# Fitting an antibody to an acidic loop of arsenate reductase

One glutamate, in an acidic surface loop of a bacterial arsenate reductase, is held by both chains of our starting antibody Fv. What would you place around it and its neighbours?

Target: MAIEFWHNPRCSKSRQALALLQDAGAAVTVVEYLKTPPTQKRLKEVIALLGVEPREAMRTKDKLYRDLELDEVSHQALIKEMAENPILIERPIAISGEKAVIGRPPETVLALL

Starting Fv: VH: QVQLVQSGAEVKKPGASVKVSCKAFGYIDTSRALHWVRQAPGQGLEWVGWIIFDDGSTNYAQKFQGRVTMTRDTSISTAYMELSRLRSDDTAVYYCARNLRGVSGLAIWGQGTMVTVSS VL: DIQMTQSPSSVSASVGDRVTIACRASESISDRLNWYQQRPGKAPQLLIYAADKLHSGVPSRFSGSGSGTDFTLTINSLQPEDFATYYCQQKYNMPRTFGGGTKLEIK

Backbone model:
């Protein structure tokens, strides 16, 4: 089963995590989530696989996060905002079957192997 | 036009509890926090905490943790703040207030509810 | 908790004057600073959010500036309705905290 990898090529941790999976011989399907944003439905699924609250899957230090006042909104609204503003999604995210991890640090993605 | 309308003044004895209501009229974004802020007579403003209508989640200032409970009834667009084990220094006007998406400040305020704690 | 210190605690001024009010945060809060006006017996009203953004319906004689730890509210050409108490508030961290207020009185 190929690993679905939510990649930002401008992010060093995203590049490092991808390289770790590829060097280990994993079959990887790269998703550039900034170009092809996930749906709200897909975000809900992936966050459930991560086993975290929606805010833990976000870049909370991003200026847009502060400008939208997202520290004071519901989980439903956070998912909607991530779908509408995919820059808010923490990266990289690696998904294999029923497991998902955030690659921070990048080595965390190796748990999917 | 959004309005927040609060319940009337309360007089309580030390050790009692008080429950203040805040009813929203007009469209509100129920995914965003409604805040409670108090002001003792002649004093400044003090943040008590917030509640979100959609999921009932709360955040309380540490000073009030264990004594404050915020709830809501979504069917009547009403938030509540209950403060227990009242002391004389809880005497204050209690405001509900909220921000709007893209506005970081509290743009809409209720009229305030005076709570007097005296023996 | 982030402490917000306002100065002066009170100021006397005349209609037409220019008034500045300072607010200092105990640590950097970026631009996450709001200003409120409170007239006697009334609820506070938002004047400025995000340090320098004028809220809808607020007269242009009000302006805010600053970032980090040091912020100012300026009222140009003071009007009779501007005699009130002014509060700053940080929205950078929980708990939200307010300055102690600056009472602006007619001279």
């Amino acid at each position: 089963m190929a690993i679905e990898f939510w990649h930002n090529p401008r992010c060093s941790k995203s590049r490092q995590a991808l390289a770790l999976l590829q060097d280990a011989g994993a079959a990887v399907t790269v998703v550039e989530y900034l170009k092809t944003p996930p749906t709200q439905k897909r975000l809900k699924e992936v966050i459930a696989l991560l086993g975290v609250e929606p805010r833990e899957a976000m870049r909370t230090k991003d200026k847009l996060y502060r400008d939208l006042e997202l520290d004071e909104v519901s989980h439903q609204a956070l998912i909607k905002e991530m779908a509408e503003n995919p820059i808010l999604i923490e990266r990289p995210i690696a998904i294999s079957g029923e497991k998902a991890v955030i690659g921070r640090p990048p080595e965390t993605v190796l748990a999917l192997l | 036009q959004v309005q927040l309308v609060q319940s009337g003044a309360e007089v309580k004895k030390p050790g009692a509890s008080v429950k203040v209501s805040c009813k929203a009229f007009g469209y509100i974004d129920t995914s965003r926090a409604l805040h409670w802020v108090r002001q003792a007579p002649g004093q400044g403003l003090e943040w008590v905490g917030w509640i979100i209508f959609d999921d009932g989640s709360t955040n309380y200032a540490q000073k009030f943790q264990g004594r404050v409970t915020m709830t809501r009834d979504t069917s009547i667009s009403t938030a509540y703040m209950e403060l227990s084990r009242l002391r004389s220094d809880d005497t204050a006007v209690y405001y509900c207030a909220r921000n709007l998406r893209g506005v970081s400040g509290l743009a809409i305020w209720g009229q305030g509810t005076m709570v007097t704690v005296s023996s | 908790d982030i402490q917000m210190t306002q100065s002066p605690s009170s100021v006397s001024a005349s209609v037409g004057d220019r008034v500045t009010i300072a607010c200092r945060a105990s640590e950097s809060i970026s631009d996450r600073l709001n200003w409120y006006q409170q007239r006697p017996g009334k609820a506070p009203q938002l004047l400025i959010y995000a340090a320098d953004k004028l809220h809808s319906g607020v007269p242009s004689r009000f302006s805010g500036s600053g970032s980090g730890t040091d912020f100012t509210l300026t009222i140009n050409s003071l009007q009779p309705e501007d005699f009130a108490t002014y509060y700053c508030q940080q929205k950078y961290n929980m708990p939200r905290t307010f300055g102690g207020g600056t009472k602006l009185e007619i001279k």

That glutamate is E72. Target residues carry no prefix, while H: and L: mark the antibody's heavy and light chains, each numbered sequentially. Every structure and change in binding here is a computer prediction, not an observation. Each round mutates the template, the best design so far, and is ranked against it.

## Round 1: H:H35→Y

H:H35, in CDR-H1, hydrogen-bonds to E72. What happens with a tyrosine there?

The design ranks higher and becomes the template. Tyrosine keeps the hydrogen bond and also rests against E72. The closer fit probably outweighs a salt bridge lost between L:K91 and D71.

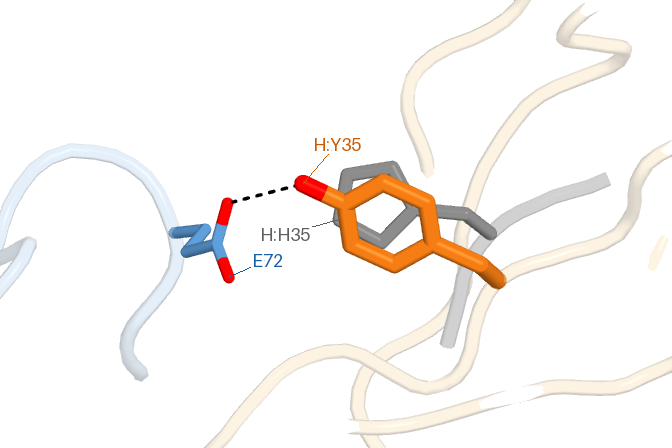
H:H35→Y beside E72, with the old side chain gray, the new one orange and the target blue. Here and below, any dashes link polar atoms that lie close in one sampled model; only those that persist from model to model count as bonds in the text.

## Round 2: H:R32→L

H:R32, also in CDR-H1, hydrogen-bonds to the backbone of L68 and lies against V73. How does leucine compare?

It ranks lower. Leucine only grazes E72 and V73, and its side chain cannot donate a hydrogen bond. Arginine's reach and polar tip are probably both missed.

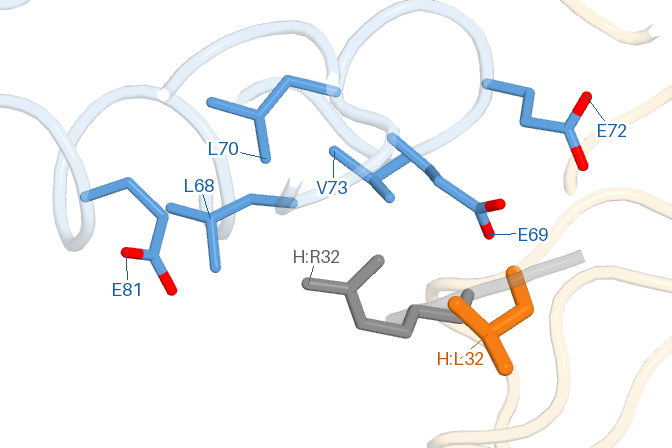
H:R32→L with L68, E72, V73 and E81.

## Round 3: H:S31→T

In CDR-H1, H:S31 makes a backbone-to-backbone hydrogen bond with S74. Does threonine's extra methyl group matter?

The ranking is about the same, so serine stays. Threonine preserves the backbone bond and touches A77, while H:D54 gains a hydrogen bond to S74. Added contacts do not always move the ranking.

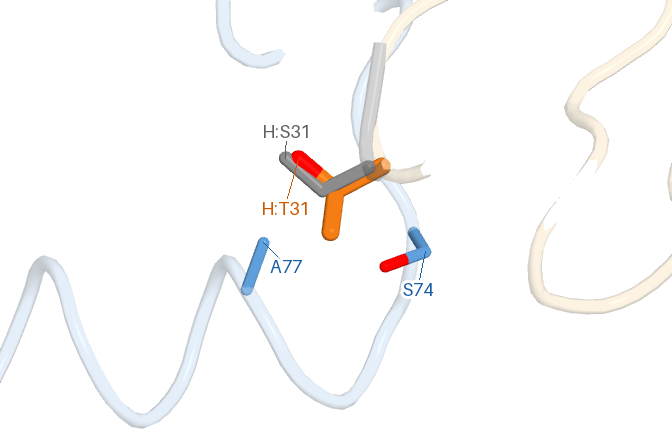
H:S31→T with S74 and A77.

## Round 4: H:R101→K

H:R101, in CDR-H3, forms a salt bridge with E81 on a target helix. What does lysine do in its place?

The design ranks about level, and the template is kept. Lysine finds no lasting contact, and H:N99 loses its hydrogen bond to E69. This bridge may contribute little, as is common for ion pairs exposed to water.

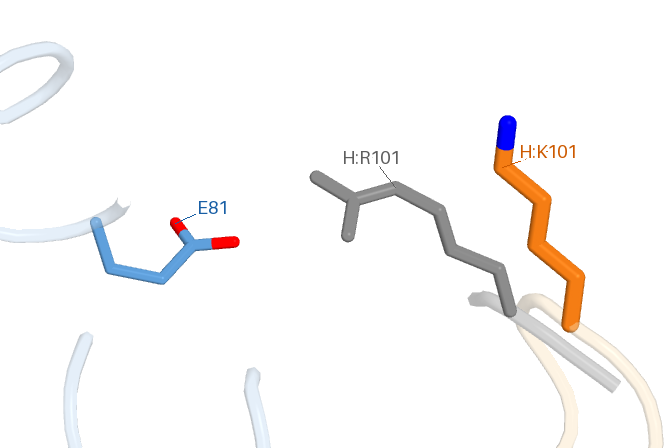
H:R101→K with E81.

## Round 5: H:A107→S

H:A107 belongs to CDR-H3 but has no stable contact with the target. Will an added hydroxyl register?

The rank hardly moves, and alanine stays. Serine also makes no lasting contact. Others appear elsewhere, including a salt bridge from H:R32 to E81, without evident benefit.

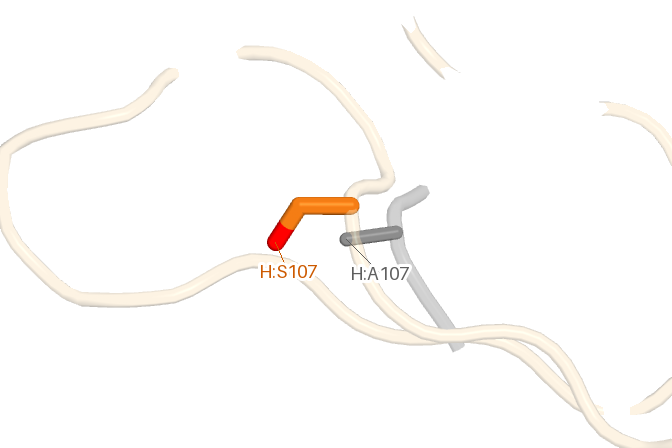
H:A107→S, with no target residue close enough to draw.

## Round 6: H:R32→S and H:D55→T

H:R32 engages L68 and V73, whereas H:D55, in CDR-H2, only brushes S74 and H75. What if both become small, hydroxyl-bearing residues?

The pair ranks lower. Serine loses the bond to L68 and scarcely reaches E72 and V73, while threonine skims S74. Losing arginine is a plausible cause, but the two effects cannot be separated here.

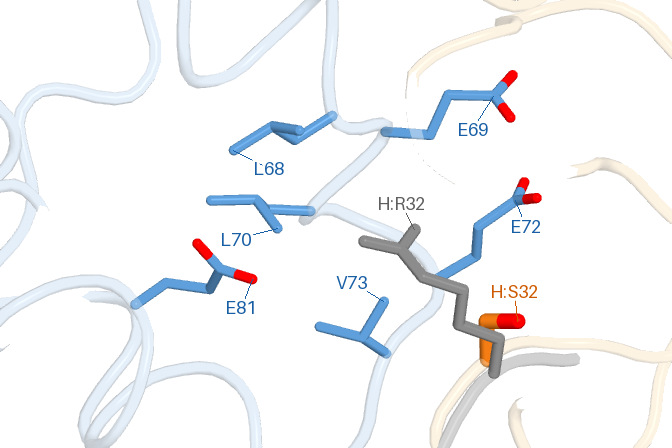
H:R32→S with L68, E72, V73 and E81.

## Round 7: H:R101→H and L:K91→D

H:R101 pairs with E81, and L:K91, in CDR-L3, forms salt bridges with E69 and E72. How does the site respond to histidine and aspartate?

This design ranks far lower. Histidine holds no steady contact, and aspartate puts a negative charge beside E69. Since round 4 gives up the E81 bridge at little cost, the charge reversal is the likelier cause, though it is not tested alone.

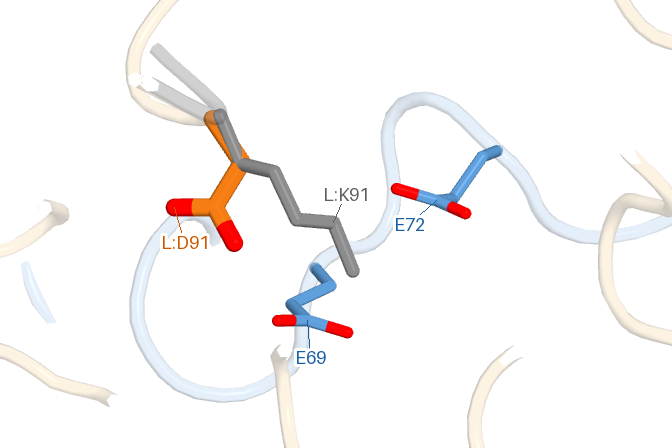
L:K91→D with E69 and E72.

## Round 8: H:R32→H and L:D31→K

H:R32 bonds to L68 and touches V73. In CDR-L1, L:D31 sits near the similarly charged D67. Where do histidine and lysine take the ranking?

They take it lower. Histidine keeps the V73 contact but not the L68 bond, and H:N99 lets go of E69. Lysine removes the like-charge pairing without finding a partner, which apparently does not make up for those losses.

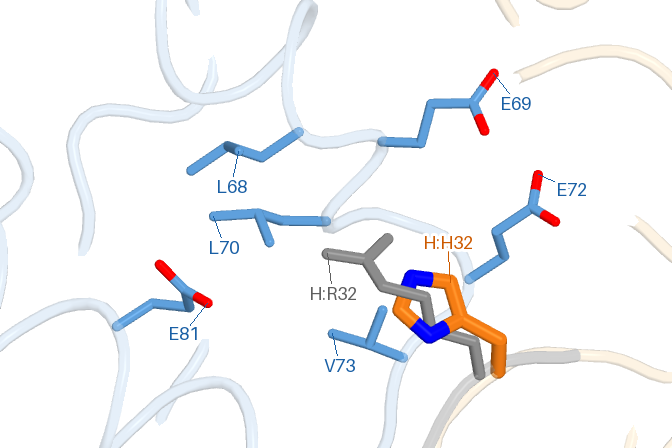
H:R32→H with L68, E69, V73 and E81.

## Round 9: H:S31→T and H:D55→Q

H:S31 bonds to S74 through its backbone, and H:D55 lies at the fringe of S74 and H75. What do threonine and glutamine do together?

They rank higher, and both enter the template. Threonine keeps the backbone bond and meets Q76 and A77. Glutamine lies along S74 and hydrogen-bonds to the backbone of H75, while H:D54 bonds to S74 and H:I52 reaches E72. Threonine alone is neutral in round 3, so the longer, uncharged glutamine seems to make the difference, at least in its company.

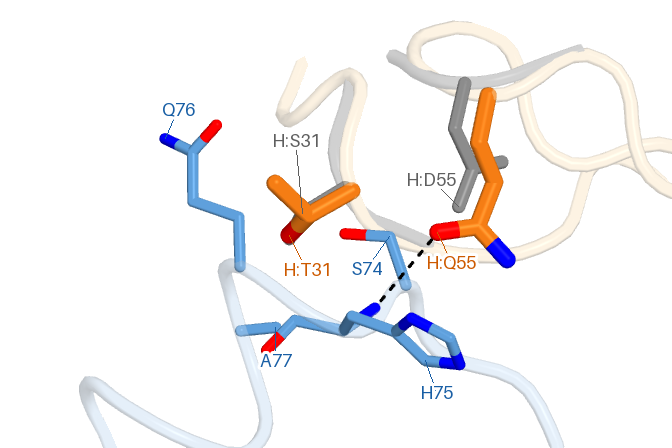
H:S31→T and H:D55→Q with S74, H75, Q76 and A77.

## Round 10: H:Q55→D and L:K91→D

H:Q55 now holds S74 and H75, while L:K91 bridges E69 and E72. What follows from an aspartate at each position?

The result ranks far lower. H:D55 touches S74 but lacks the H75 bond, and L:D91 faces E69 with a like charge. Both large drops so far share L:K91→D, which suggests repulsion from the acidic loop, although losing glutamine may add to this one.

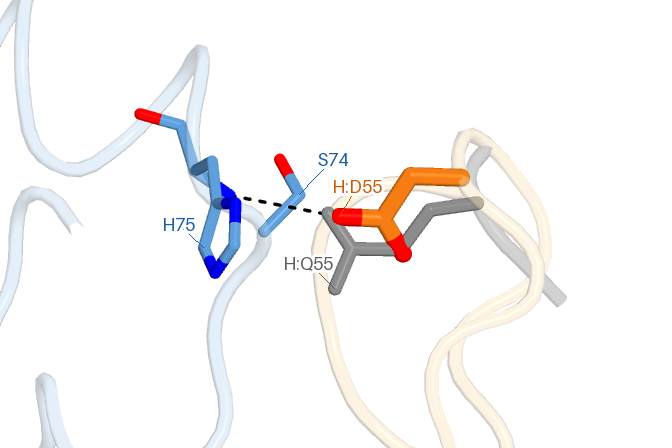
H:Q55→D with S74 and H75.

## Round 11: H:Y35→H and H:S104→G

H:Y35 bonds to and leans on E72, and H:S104, in CDR-H3, touches E69. How do smaller residues fare?

Together they rank lower. Histidine retains only the hydrogen bond, and glycine hardly reaches E69. H:I52 also loses E72, and H:N99 its bond to E69. A looser fit around these glutamates is the likely reason, consistent with round 1.

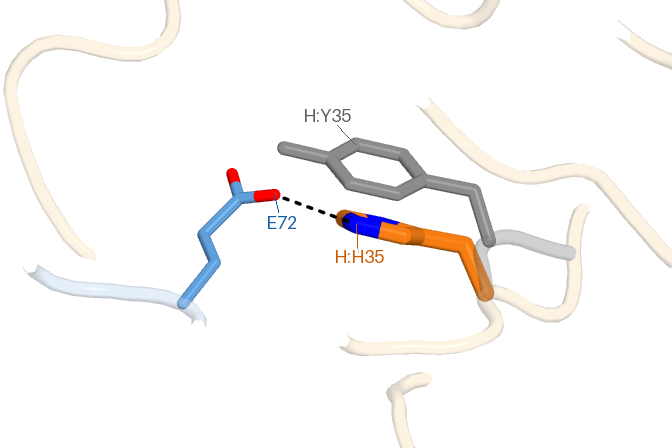
H:Y35→H with E72.

## Round 12: H:R32→K and H:Q55→D

In this template, H:R32 bridges to E81 besides contacting L68 and V73, and H:Q55 engages S74 and H75. What do you expect from lysine and aspartate?

The variant ranks lower. Aspartate keeps the S74 contact and, this time, the H75 bond. Lysine merely brushes L68, E72 and V73, and H:R101 loses E81 too. Positive charge alone may not replace arginine, though either mutation could contribute.

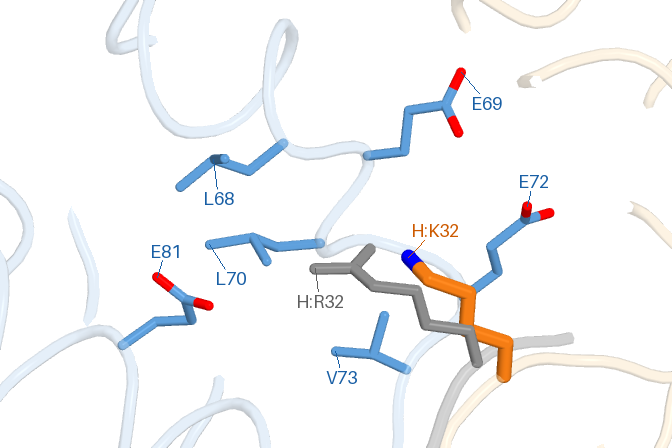
H:R32→K with L68, E72, V73 and E81.

## Round 13: L:K91→R

L:K91 lies against E69 and pairs with both E69 and E72. Does it matter which basic residue does this?

It does: arginine ranks lower. It makes the same contacts as lysine, so they do not explain the result.

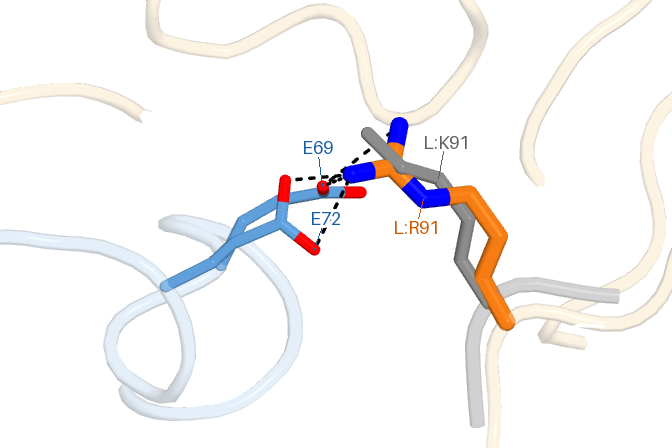
L:K91→R with E69 and E72.

## Round 14: H:T31→I and L:M94→Y

H:T31 bonds to the S74 backbone and touches Q76 and A77. L:M94, in CDR-L3, only grazes D71. What comes of more bulk at both sites?

The combination ranks lower. Isoleucine keeps the backbone bond and contacts V73, S74 and A77, but leaves Q76. Tyrosine hydrogen-bonds to D71 and E72, while H:A33 loses its close fit against E72. Perhaps CDR-H1 sits less well, but this round alone cannot assign the cause.

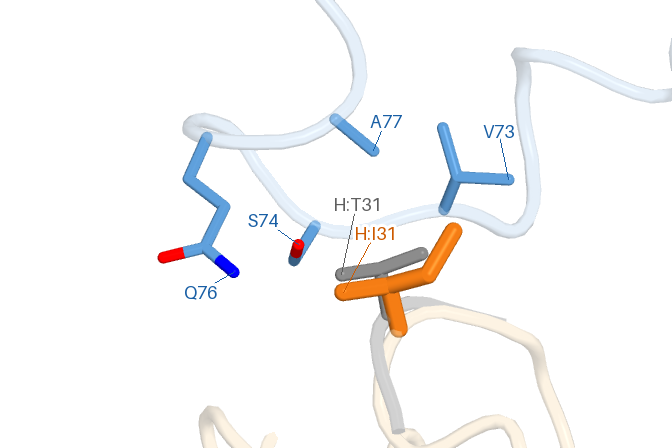
H:T31→I with V73, S74, Q76 and A77.

## Round 15: H:R32→S and L:Y92→F

H:R32 contacts L68, V73 and E81. L:Y92, in CDR-L3, rests against R66 and bonds to it through its own backbone. Where do serine and phenylalanine land?

They rank about level with the template, which stays. Serine only skims E72 and V73, and phenylalanine touches R66 without the hydrogen bond. Phenylalanine might offset the missing arginine, but the contacts do not show how.

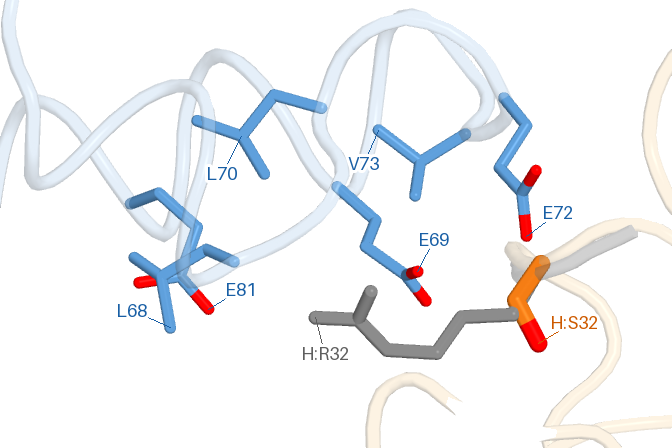
H:R32→S with L68, E72, V73 and E81.

## Round 16: H:Q55→L and L:Y92→E

H:Q55 touches S74 and bonds to H75, while L:Y92 lies against R66. What is the net effect of leucine and glutamate?

The design ranks lower. Glutamate forms a salt bridge with R66, but tyrosine's contacts disappear, and leucine touches H75 without a hydrogen bond. H:A33 and H:I52 also loosen around E72. Those losses probably outweigh the new ion pair.

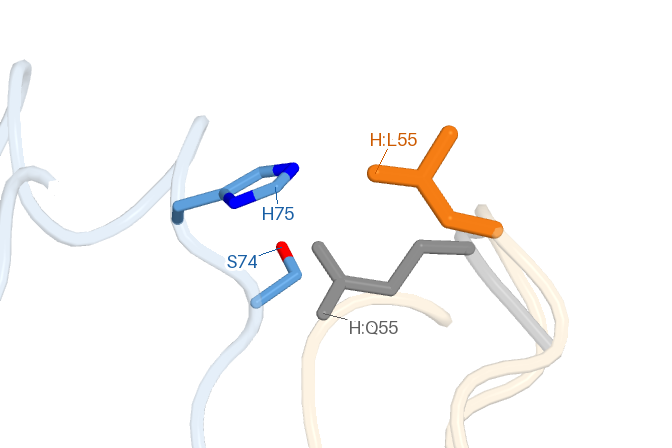
H:Q55→L with S74 and H75.

## Round 17: L:M94→Y

L:M94 still makes only glancing contact with D71. How does tyrosine behave on its own?

It ranks higher and joins the template. Tyrosine lies against D71 and hydrogen-bonds to it, and H:Q55 settles against H75. A ring tipped with a hydroxyl plausibly suits this carboxylate better than methionine does. The drop in round 14 now points to H:T31→I, at least in that pairing.

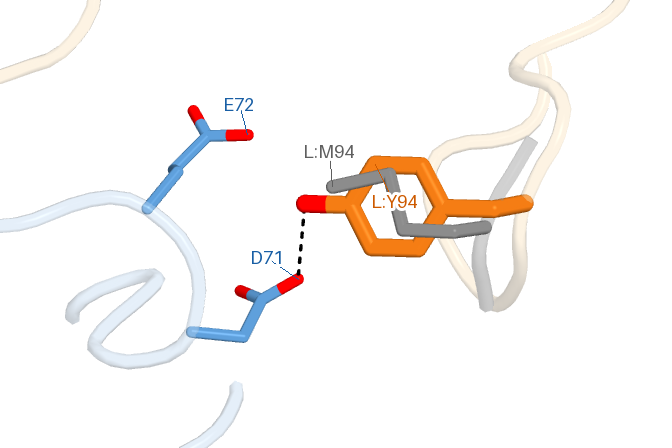
L:M94→Y with D71 and E72.

## Round 18: L:K91→R

L:K91 still bridges E69 and E72, now with L:Y94 in the same CDR. How does arginine fare in this setting?

It ranks lower, so lysine stays. Arginine keeps the bridges, and H:W50 and L:Y94 gain hydrogen bonds to E72, while H:N99 loses its bond to E69. The contacts give no clear explanation, though lysine's compact tip may fit better between the glutamates.

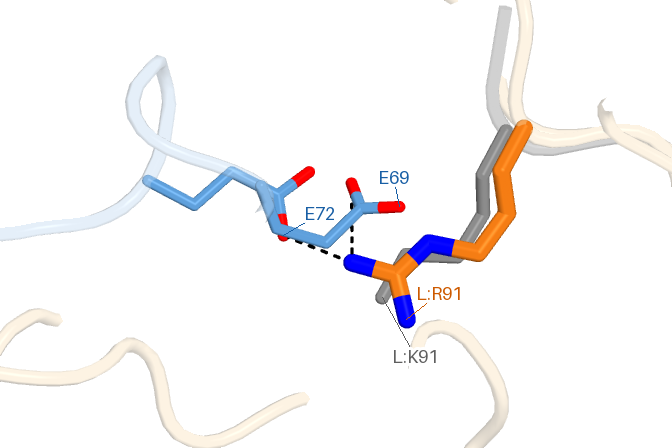
L:K91→R with E69 and E72.

## What does this target want?

The best design comes from round 17. It carries H:S31→T, H:H35→Y, H:D55→Q and L:M94→Y, ranks far higher than the start, and has a confidently predicted interface.

Final Fv: VH: QVQLVQSGAEVKKPGASVKVSCKAFGYIDTTRALYWVRQAPGQGLEWVGWIIFDQGSTNYAQKFQGRVTMTRDTSISTAYMELSRLRSDDTAVYYCARNLRGVSGLAIWGQGTMVTVSS VL: DIQMTQSPSSVSASVGDRVTIACRASESISDRLNWYQQRPGKAPQLLIYAADKLHSGVPSRFSGSGSGTDFTLTINSLQPEDFATYYCQQKYNYPRTFGGGTKLEIK

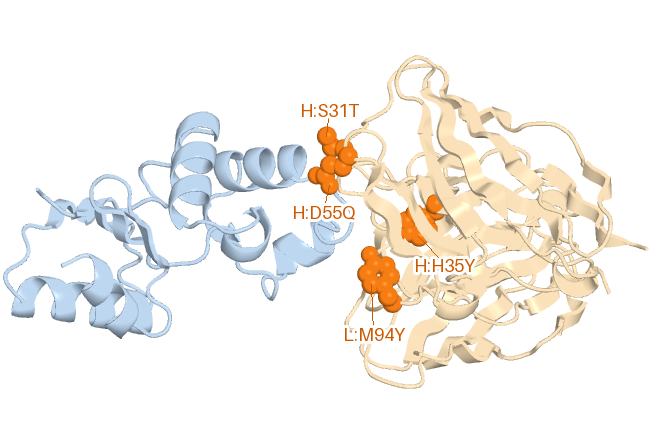
The final complex, with the target pale blue, the antibody pale orange and side chains that differ from the start as orange spheres.

The predictions favor positive charges and hydrogen-bond donors around E69, D71 and E72. L:K91 and L:R96 supply the salt bridges, while H:Y35 and L:Y94 each combine close contact with a hydrogen bond to an acid. H:A33, H:W50 and H:I52 complete the surroundings of E72, although they, like L:R96, are never varied.

From S74 to A77, the favored side chains are polar and uncharged: H:Q55 reaches the H75 backbone, accompanied by H:T31. H:R32 spans L68, V73 and E81, and designs without it rank lower, except when L:Y92→F comes along. H:R101 tolerates lysine, and H:A107 tolerates serine.

The predictions argue most strongly against designs with an acid in place of L:K91, where even arginine ranks lower. They also disfavor the combinations that put isoleucine in place of H:T31 or leucine in place of H:Q55. Above all, they favor matching the loop's negative charge while keeping a close fit around E72.